Client: My target is a DUF2493 domain-containing protein from Hyphomicrobiales: MTRLAVIGSRTFRDFPMLCRIIPAYKPSLIISGGCPLGADTFAEWWAELNGVDPLIYLPDGKPGGYHRRDRQIAEACDRLLAFWDGRSPGTRYTVNYARLIEKPVHVVRFKR

My starting binder is this antibody Fv: VH: QVQLVQSGAEVKKPGASVKVSCKGSGYTFTNYIMHWVRQAPGQRLEWIGEIEVEDELDYYNQKFKGRVTLTVDISASTAYMELSSLRSEDTAVYYCAREDLYSVYPGVFDVWGQGTLVTVSS VL: DVVMTQSPLSLPVTPGEPASISCRSSQSPEDSSGDPYANWYLQKPGQSPQLLIYGTSNRASGVPDRFSGSGSGTDFTLKISRVEAEDVGVYYCMQPTDDETTFGQGTKVEIK

A model of the two together, with the target as the first chain:
Amino acid sequence: MTRLAVIGSRTFRDFPMLCRIIPAYKPSLIISGGCPLGADTFAEWWAELNGVDPLIYLPDGKPGGYHRRDRQIAEACDRLLAFWDGRSPGTRYTVNYARLIEKPVHVVRFKR
Amino acid sequence: QVQLVQSGAEVKKPGASVKVSCKGSGYTFTNYIMHWVRQAPGQRLEWIGEIEVEDELDYYNQKFKGRVTLTVDISASTAYMELSSLRSEDTAVYYCAREDLYSVYPGVFDVWGQGTLVTVSS
Amino acid sequence: DVVMTQSPLSLPVTPGEPASISCRSSQSPEDSSGDPYANWYLQKPGQSPQLLIYGTSNRASGVPDRFSGSGSGTDFTLKISRVEAEDVGVYYCMQPTDDETTFGQGTKVEIK
Repeated sequence: MTRLAVIGSRTFRDFPMLCRIIPAYKPSLIISGGCPLGADTFAEWWAELNGVDPLIYLPDGKPGGYHRRDRQIAEACDRLLAFWDGRSPGTRYTVNYARLIEKPVHVVRFKR
Repeated sequence: QVQLVQSGAEVKKPGASVKVSCKGSGYTFTNYIMHWVRQAPGQRLEWIGEIEVEDELDYYNQKFKGRVTLTVDISASTAYMELSSLRSEDTAVYYCAREDLYSVYPGVFDVWGQGTLVTVSS
Repeated sequence: DVVMTQSPLSLPVTPGEPASISCRSSQSPEDSSGDPYANWYLQKPGQSPQLLIYGTSNRASGVPDRFSGSGSGTDFTLKISRVEAEDVGVYYCMQPTDDETTFGQGTKVEIK
């Protein structure tokens, strides 16, 4: 029973790859940031197609709201899966924060 | 003590290539991203690109697309920047700078090389 | 592409007086995938750049407390509470984004 956070660079386009990776975690909950592009959207699609509940954290619209949202994602999960192009700062922030608070992290690198 | 030591000054003709080296010491080379930044005489700093050392994942400023190649030699703790099809406008001091891949904040270039002057003249 | 615009470009100062440098990012909050922030570097005459401030307001190791950074939205400020002779040089703001890392034009601080 795994609460799996799924985040990634907005440049991530490989939905089939995400669908191949997520099942190994046997997630009971998919946690995402609600970004309309990239890995967030794909994780939400996977959750819908597979009957897994989503939990979506949105930025609150205030200064620092994206980092607060990213911390909420990392804090809520048992494990974090990231699809990262090696560049995007938001994905990097969440990954490194999750590491700081000792959550297991798996980063799938891709070239944009 | 952490150091980035760059190769010496180069004089090149238009159309040639240059390869600048940057040797890191005093730290775990594979935990870092190596950035390259140039500064033409009297001009601002201009970011060229970056390479994550461990996975060799490179990324470039689009202005240099097709002319720049970043590589690393992990066993030698050395990063390289190669710039081809040189023009007089490429005359600049070229810096390497490291960034801790595991820092929460991006863009923290905490150690810089001494700079390498590349002069392109006909 | 993101443009970082500094003001002023030249700043003659008297030692002991305060100094303030502005930096504005062209990155729109509506187009941002994360919280905007700025980093600051000082290039002393004949030297490589050195890090002063990261994440808008955090002083780098060894940087005196007379340096402070602040910002909101796309507007960022570096302040020196009492300028010393060793503070002369060119100050650059910088912002890493998803697509690039961009420096401002530089502000040349010199003793008048």

Where do they meet?

Consultant: Every structure and effect here is computed by prediction, not measured. Numbering runs sequentially along each chain. The heavy chain faces target R87, the helix carrying R92, Y93 and N96, and the tail from R109 to R112. The light chain meets target G64 through H67, plus R87, S88 and R112.

Client: In the first trial, what are light-chain D35I and E100Q likely to do to binding?

Consultant: Likely diminish it greatly. Light-chain D35 hydrogen-bonds to the backbone of target G65, Y66 and H67, which isoleucine's side chain cannot do. Light-chain E100 makes a backbone hydrogen bond to target R87. The variant has no reliable modelled pose, and neither mutation can be blamed alone.

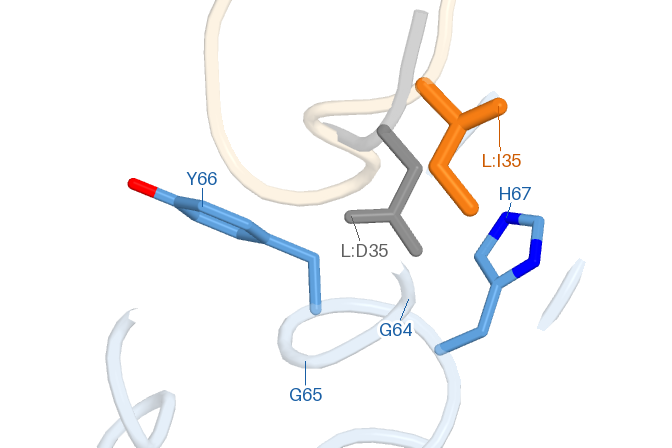
Light-chain D35I beside target G64 through H67, with the old side chain gray, the new one orange and target residues blue. Throughout, dashed lines are the polar contacts of just the one model drawn; the text follows the consensus of the predictions, so the two can differ.

Client: After heavy-chain L101R and light-chain G34K, does the antibody bind more or less avidly?

Consultant: Less avidly, the prediction suggests. Heavy-chain L101 rests against target W84. Arginine keeps the backbone bond to target N96 but loses that packing and sits near target R109, where like charges may repel. Light-chain position 34 only grazes target Y66 either way. Packing against target R99, K111 and R112 is also lost.

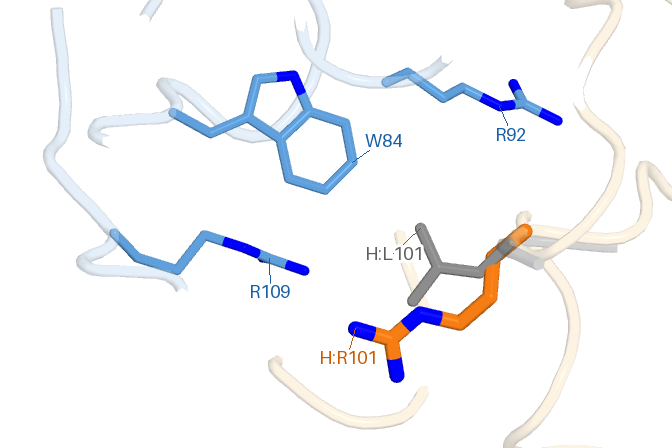
Heavy-chain L101R with target W84, R92 and R109.

Client: Can I order light-chain T101Y without worrying about losing binding?

Consultant: No, predicted binding drops. Threonine hydrogen-bonds to target R87, whereas tyrosine only brushes R87 and R92. Heavy-chain W47 also loses target R87, and heavy-chain L57 and D58 lose target K111, so the ring may disturb the wider fit.

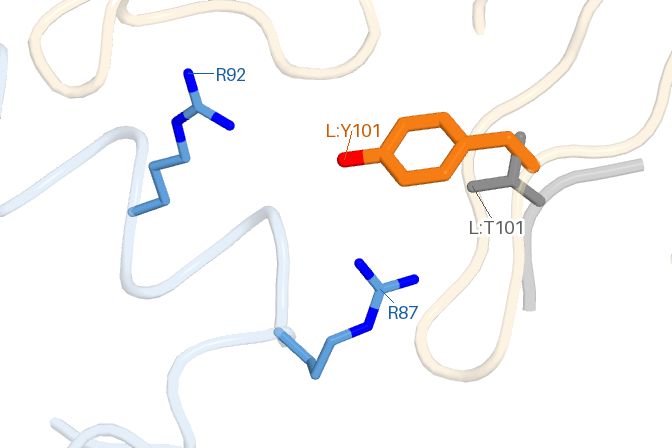
Light-chain T101Y with target R87 and R92.

Client: Heavy-chain E52W with light-chain T97D: keep or toss, binding-wise?

Consultant: Toss; modelled binding worsens. Heavy-chain E52 forms a salt bridge with target R109, and light-chain T97 a backbone hydrogen bond with target R87. Losing the bridge is a plausible cause, but the mutations come together and their new contacts are uncertain.

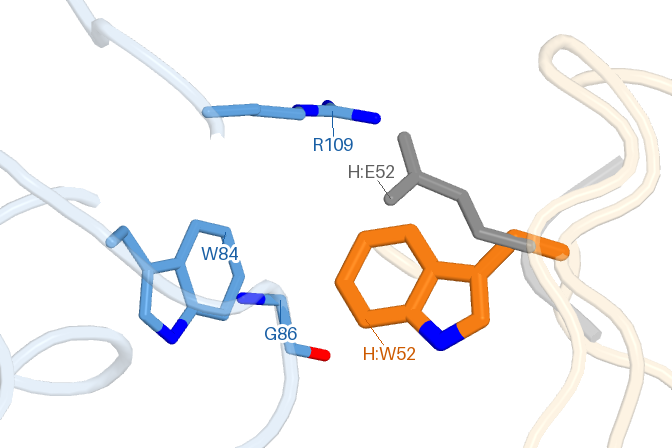
Heavy-chain E52W with target W84, G86 and R109.

Client: What's heavy-chain E50W likely to do to binding?

Consultant: It's predicted to diminish it sharply. Glutamate lies against target R87 and pairs with its charge. Tryptophan can't be placed with confidence, but it is neutral and much bulkier, and either property could hurt.

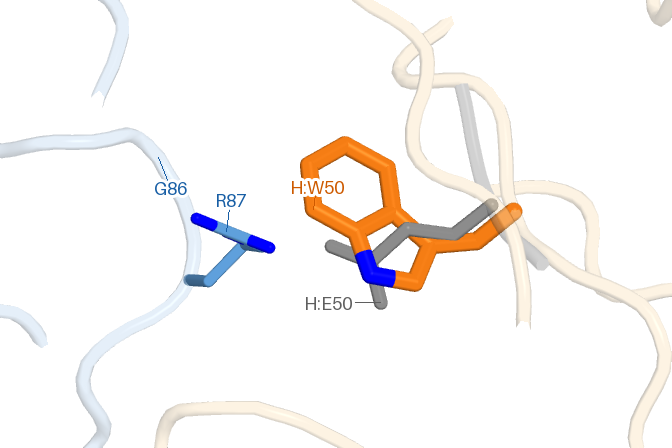
Heavy-chain E50W with target G86 and R87.

Client: After light-chain D35H and E100W, is binding more or less avid?

Consultant: Less avid, by the prediction, with no dependable pose. Histidine may be a poor substitute for aspartate along the backbone of target G65 to H67, or tryptophan may upset the backbone bond to target R87. This pair can't separate the two.

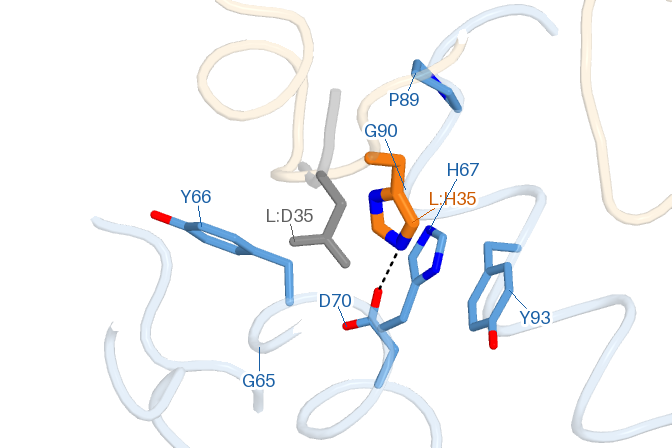
Light-chain D35H with target G65, Y66, H67 and their neighbours.

Client: Can I order heavy-chain L57I without risking binding?

Consultant: Yes, binding is expected to hold steady. Leucine touches target K111, while isoleucine leans on target R109, and heavy-chain P106 slips off target R92. The similar side chain seems tolerated, but without a gain it isn't carried forward.

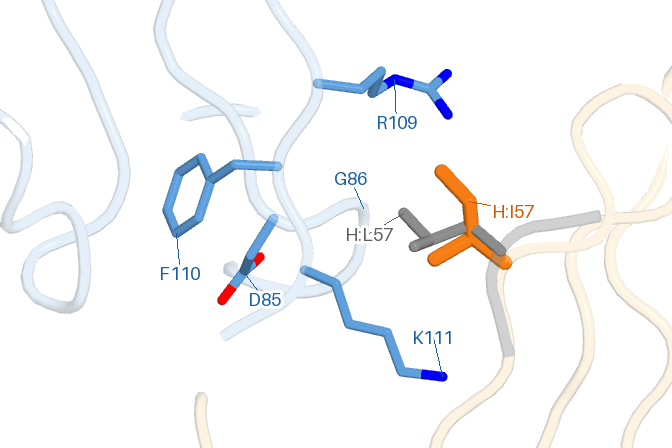
Heavy-chain L57I near target R109, F110 and K111.

Client: Heavy-chain E50M: keep or toss?

Consultant: Toss; predicted binding is far worse, and the pose is unresolved. Methionine is close to glutamate in size but cannot form the salt bridge to target R87. Taken with the tryptophan result, that points to the missing charge more than to bulk.

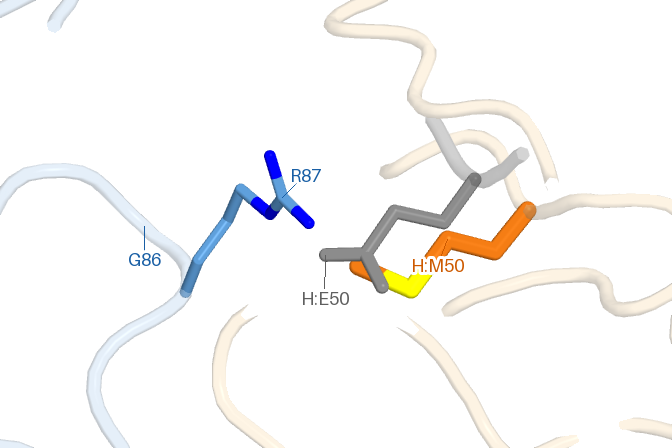
Heavy-chain E50M with target G86 and R87.

Client: What's heavy-chain Y102T likely to do?

Consultant: Likely nothing to predicted binding. Tyrosine's packing against target R99 gives way to a backbone hydrogen bond to target N96. Heavy-chain L101 loses its own bond to that residue, while heavy-chain Y59 gains one to the backbone of target R112. These exchanges may cancel, and tyrosine stays.

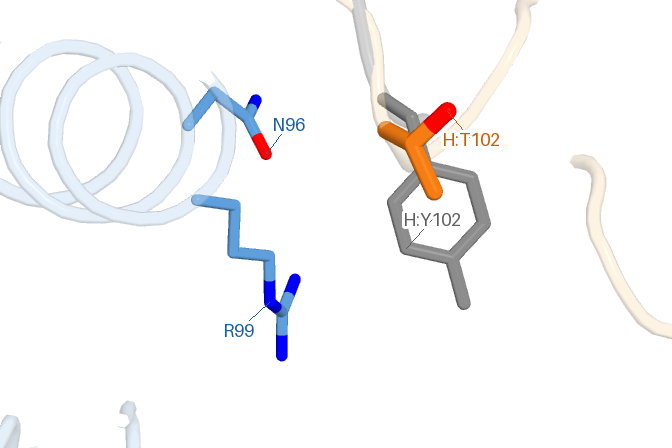
Heavy-chain Y102T with target N96 and R99.

Client: After light-chain D98R, does it bind more or less avidly?

Consultant: Less avidly, as modelled. Aspartate sits against target S88 and makes a backbone hydrogen bond to target R112. The new contacts are uncertain, but a positive charge seems ill suited near target R10, R87 and R112.

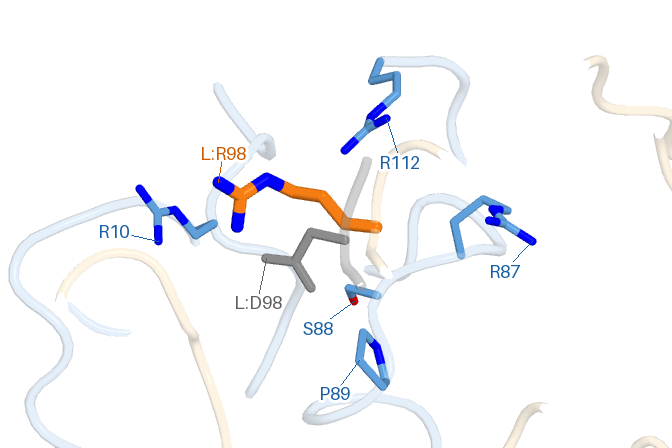
Light-chain D98R near target R10, R87, S88 and R112.

Client: Can I safely order heavy-chain Y102Q with light-chain S33I?

Consultant: Yes, predicted binding holds about level. Glutamine trades packing against target R99 for a backbone bond to target N96. Serine only skims target R10 and Y66, whereas isoleucine settles against R10. Heavy-chain D58 and Y59 add hydrogen bonds to the target's tail. The extra contacts bring no net gain, so the start remains the best design so far.

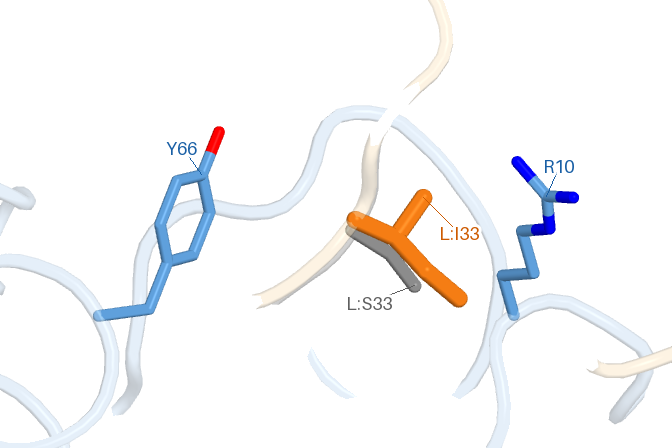
Light-chain S33I with target R10 and Y66.

Client: Light-chain D98T: keep or toss?

Consultant: Toss; computed binding worsens. Whether the contacts with target S88 and R112 survive is unclear. Threonine is small, polar and neutral, which suggests that losing the acid is costly even without adding a positive charge.

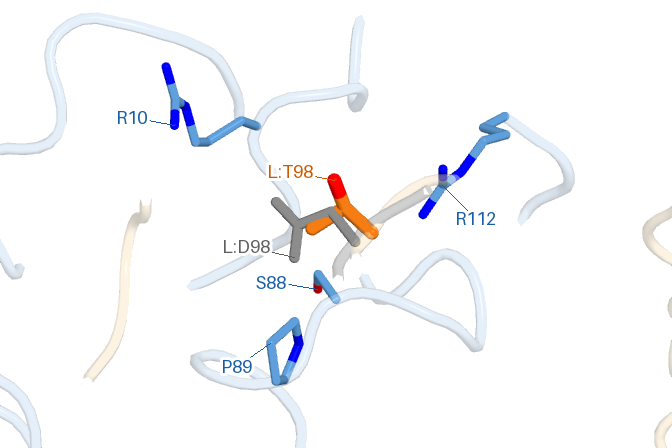
Light-chain D98T with target R10, S88, P89 and R112.

Client: And what's light-chain D98L likely to do?

Consultant: Diminish predicted binding severely, again without a trustworthy pose. Leucine resembles aspartate in shape, but would put a greasy group by target S88 and the surrounding arginines. All three replacements fit a preference for negative charge here.

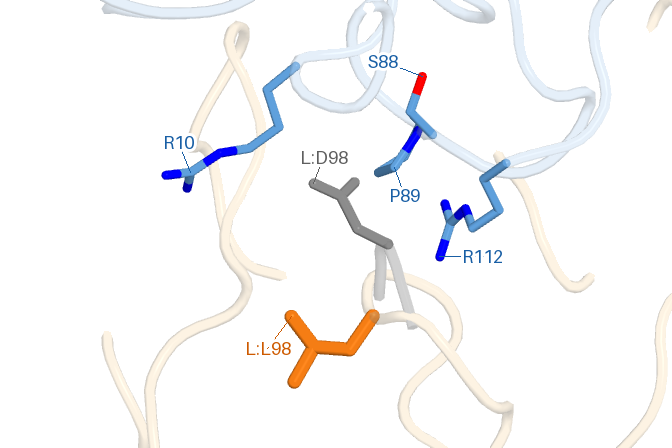
Light-chain D98L with target R10, S88, P89 and R112.

Client: After light-chain S33D, is binding more or less avid?

Consultant: More avid, the prediction says, so this becomes the best design so far. Aspartate lies against target R10, which serine hardly reaches. Isoleucine reaches it too, in a pair that gains nothing, so charge attraction may be the difference. Heavy-chain D58 and Y59 add contacts with target K111, though light-chain T101 loses its hydrogen bond to target R87.

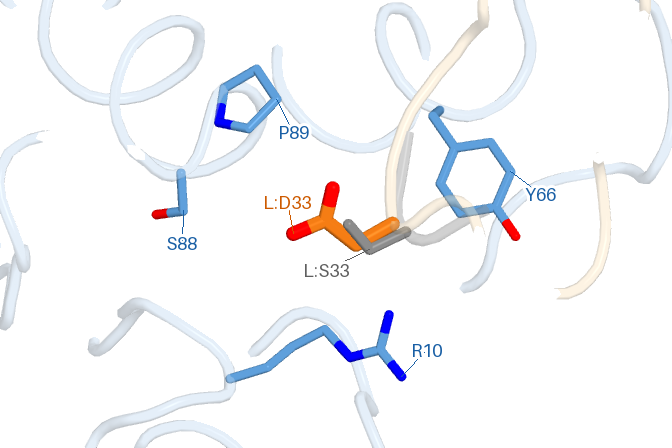
Light-chain S33D with target R10, Y66, S88 and P89.

Client: Can I add heavy-chain V104L to that without losing binding?

Consultant: Yes, binding is expected to improve. Valine touches Y93 and N96 on the target's helix. Leucine keeps both and extends to target Y97, probably burying more nonpolar surface. Light-chain Y37 also meets target H67. This mutation is carried forward too.

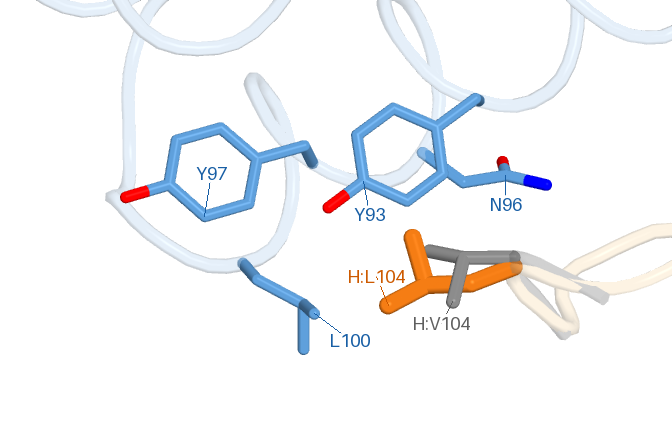
Heavy-chain V104L with target Y93, N96, Y97 and L100.

Client: Heavy-chain E99D with light-chain G34T: keep or toss?

Consultant: Keep; predicted binding improves on the best design so far. The shorter acid retains the salt bridge to target R92. Glycine scarcely contacts target Y66, while threonine hydrogen-bonds to target H67 and nestles against P89. Light-chain D33 and D35 gain bonds to the backbone of target G90 and G64 respectively, and heavy-chain P106 gains packing with target P89, though light-chain Y37 leaves target H67. Neither mutation is tested alone, so the credit belongs to the pair.

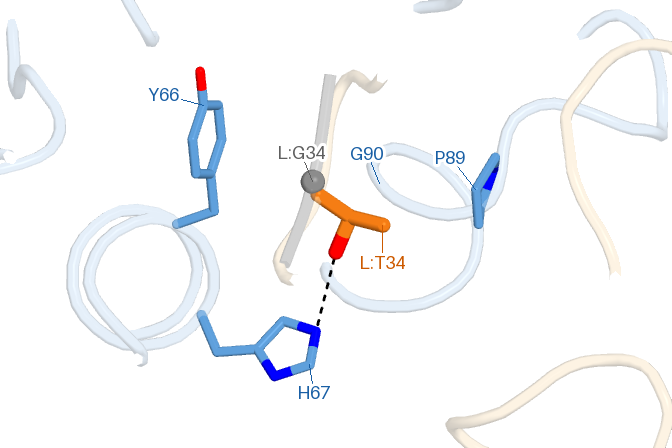
Light-chain G34T with target Y66, H67, P89 and G90.

Client: Which design is best overall?

Consultant: The one combining heavy-chain E99D and V104L with light-chain S33D and G34T, predicted to bind far better than the start: VH: QVQLVQSGAEVKKPGASVKVSCKGSGYTFTNYIMHWVRQAPGQRLEWIGEIEVEDELDYYNQKFKGRVTLTVDISASTAYMELSSLRSEDTAVYYCARDDLYSLYPGVFDVWGQGTLVTVSS VL: DVVMTQSPLSLPVTPGEPASISCRSSQSPEDSDTDPYANWYLQKPGQSPQLLIYGTSNRASGVPDRFSGSGSGTDFTLKISRVEAEDVGVYYCMQPTDDETTFGQGTKVEIK

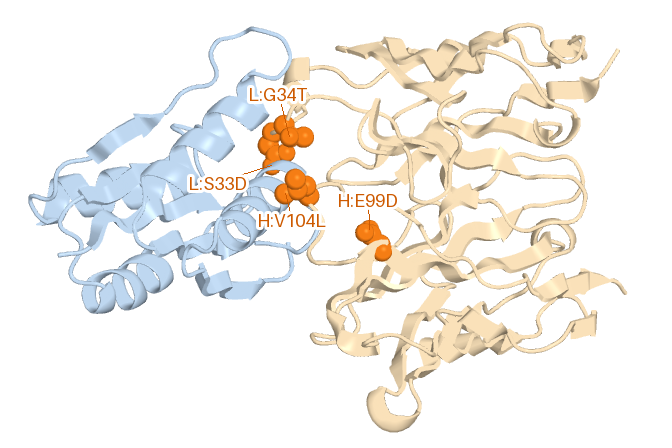
The whole final complex, with the target pale blue, the binder pale orange and side chains that differ from the start as orange spheres.

Client: So what does this target want from a binder?

Consultant: The predictions favor acids facing its basic residues. Heavy-chain E50, paired with target R87, and light-chain D98, which bridges to target R10 in the final model, have the clearest support. Heavy-chain E52 and D55 meet target R109, heavy-chain D58 meets target K111, and heavy-chain D99 meets target R92. Light-chain D33 and D99 face target R10 and R112.

They also favor leucine at heavy-chain 104 against the helix tyrosines and, on evidence from paired mutations, small hydrogen-bonding side chains at light-chain 34 and 35 beside target G64 to H67. Heavy-chain 57 and 102 tolerate the replacements tried. Avoid neutralizing the key acids, placing positive charge near the target's arginines, or putting a bulky ring at light-chain 101.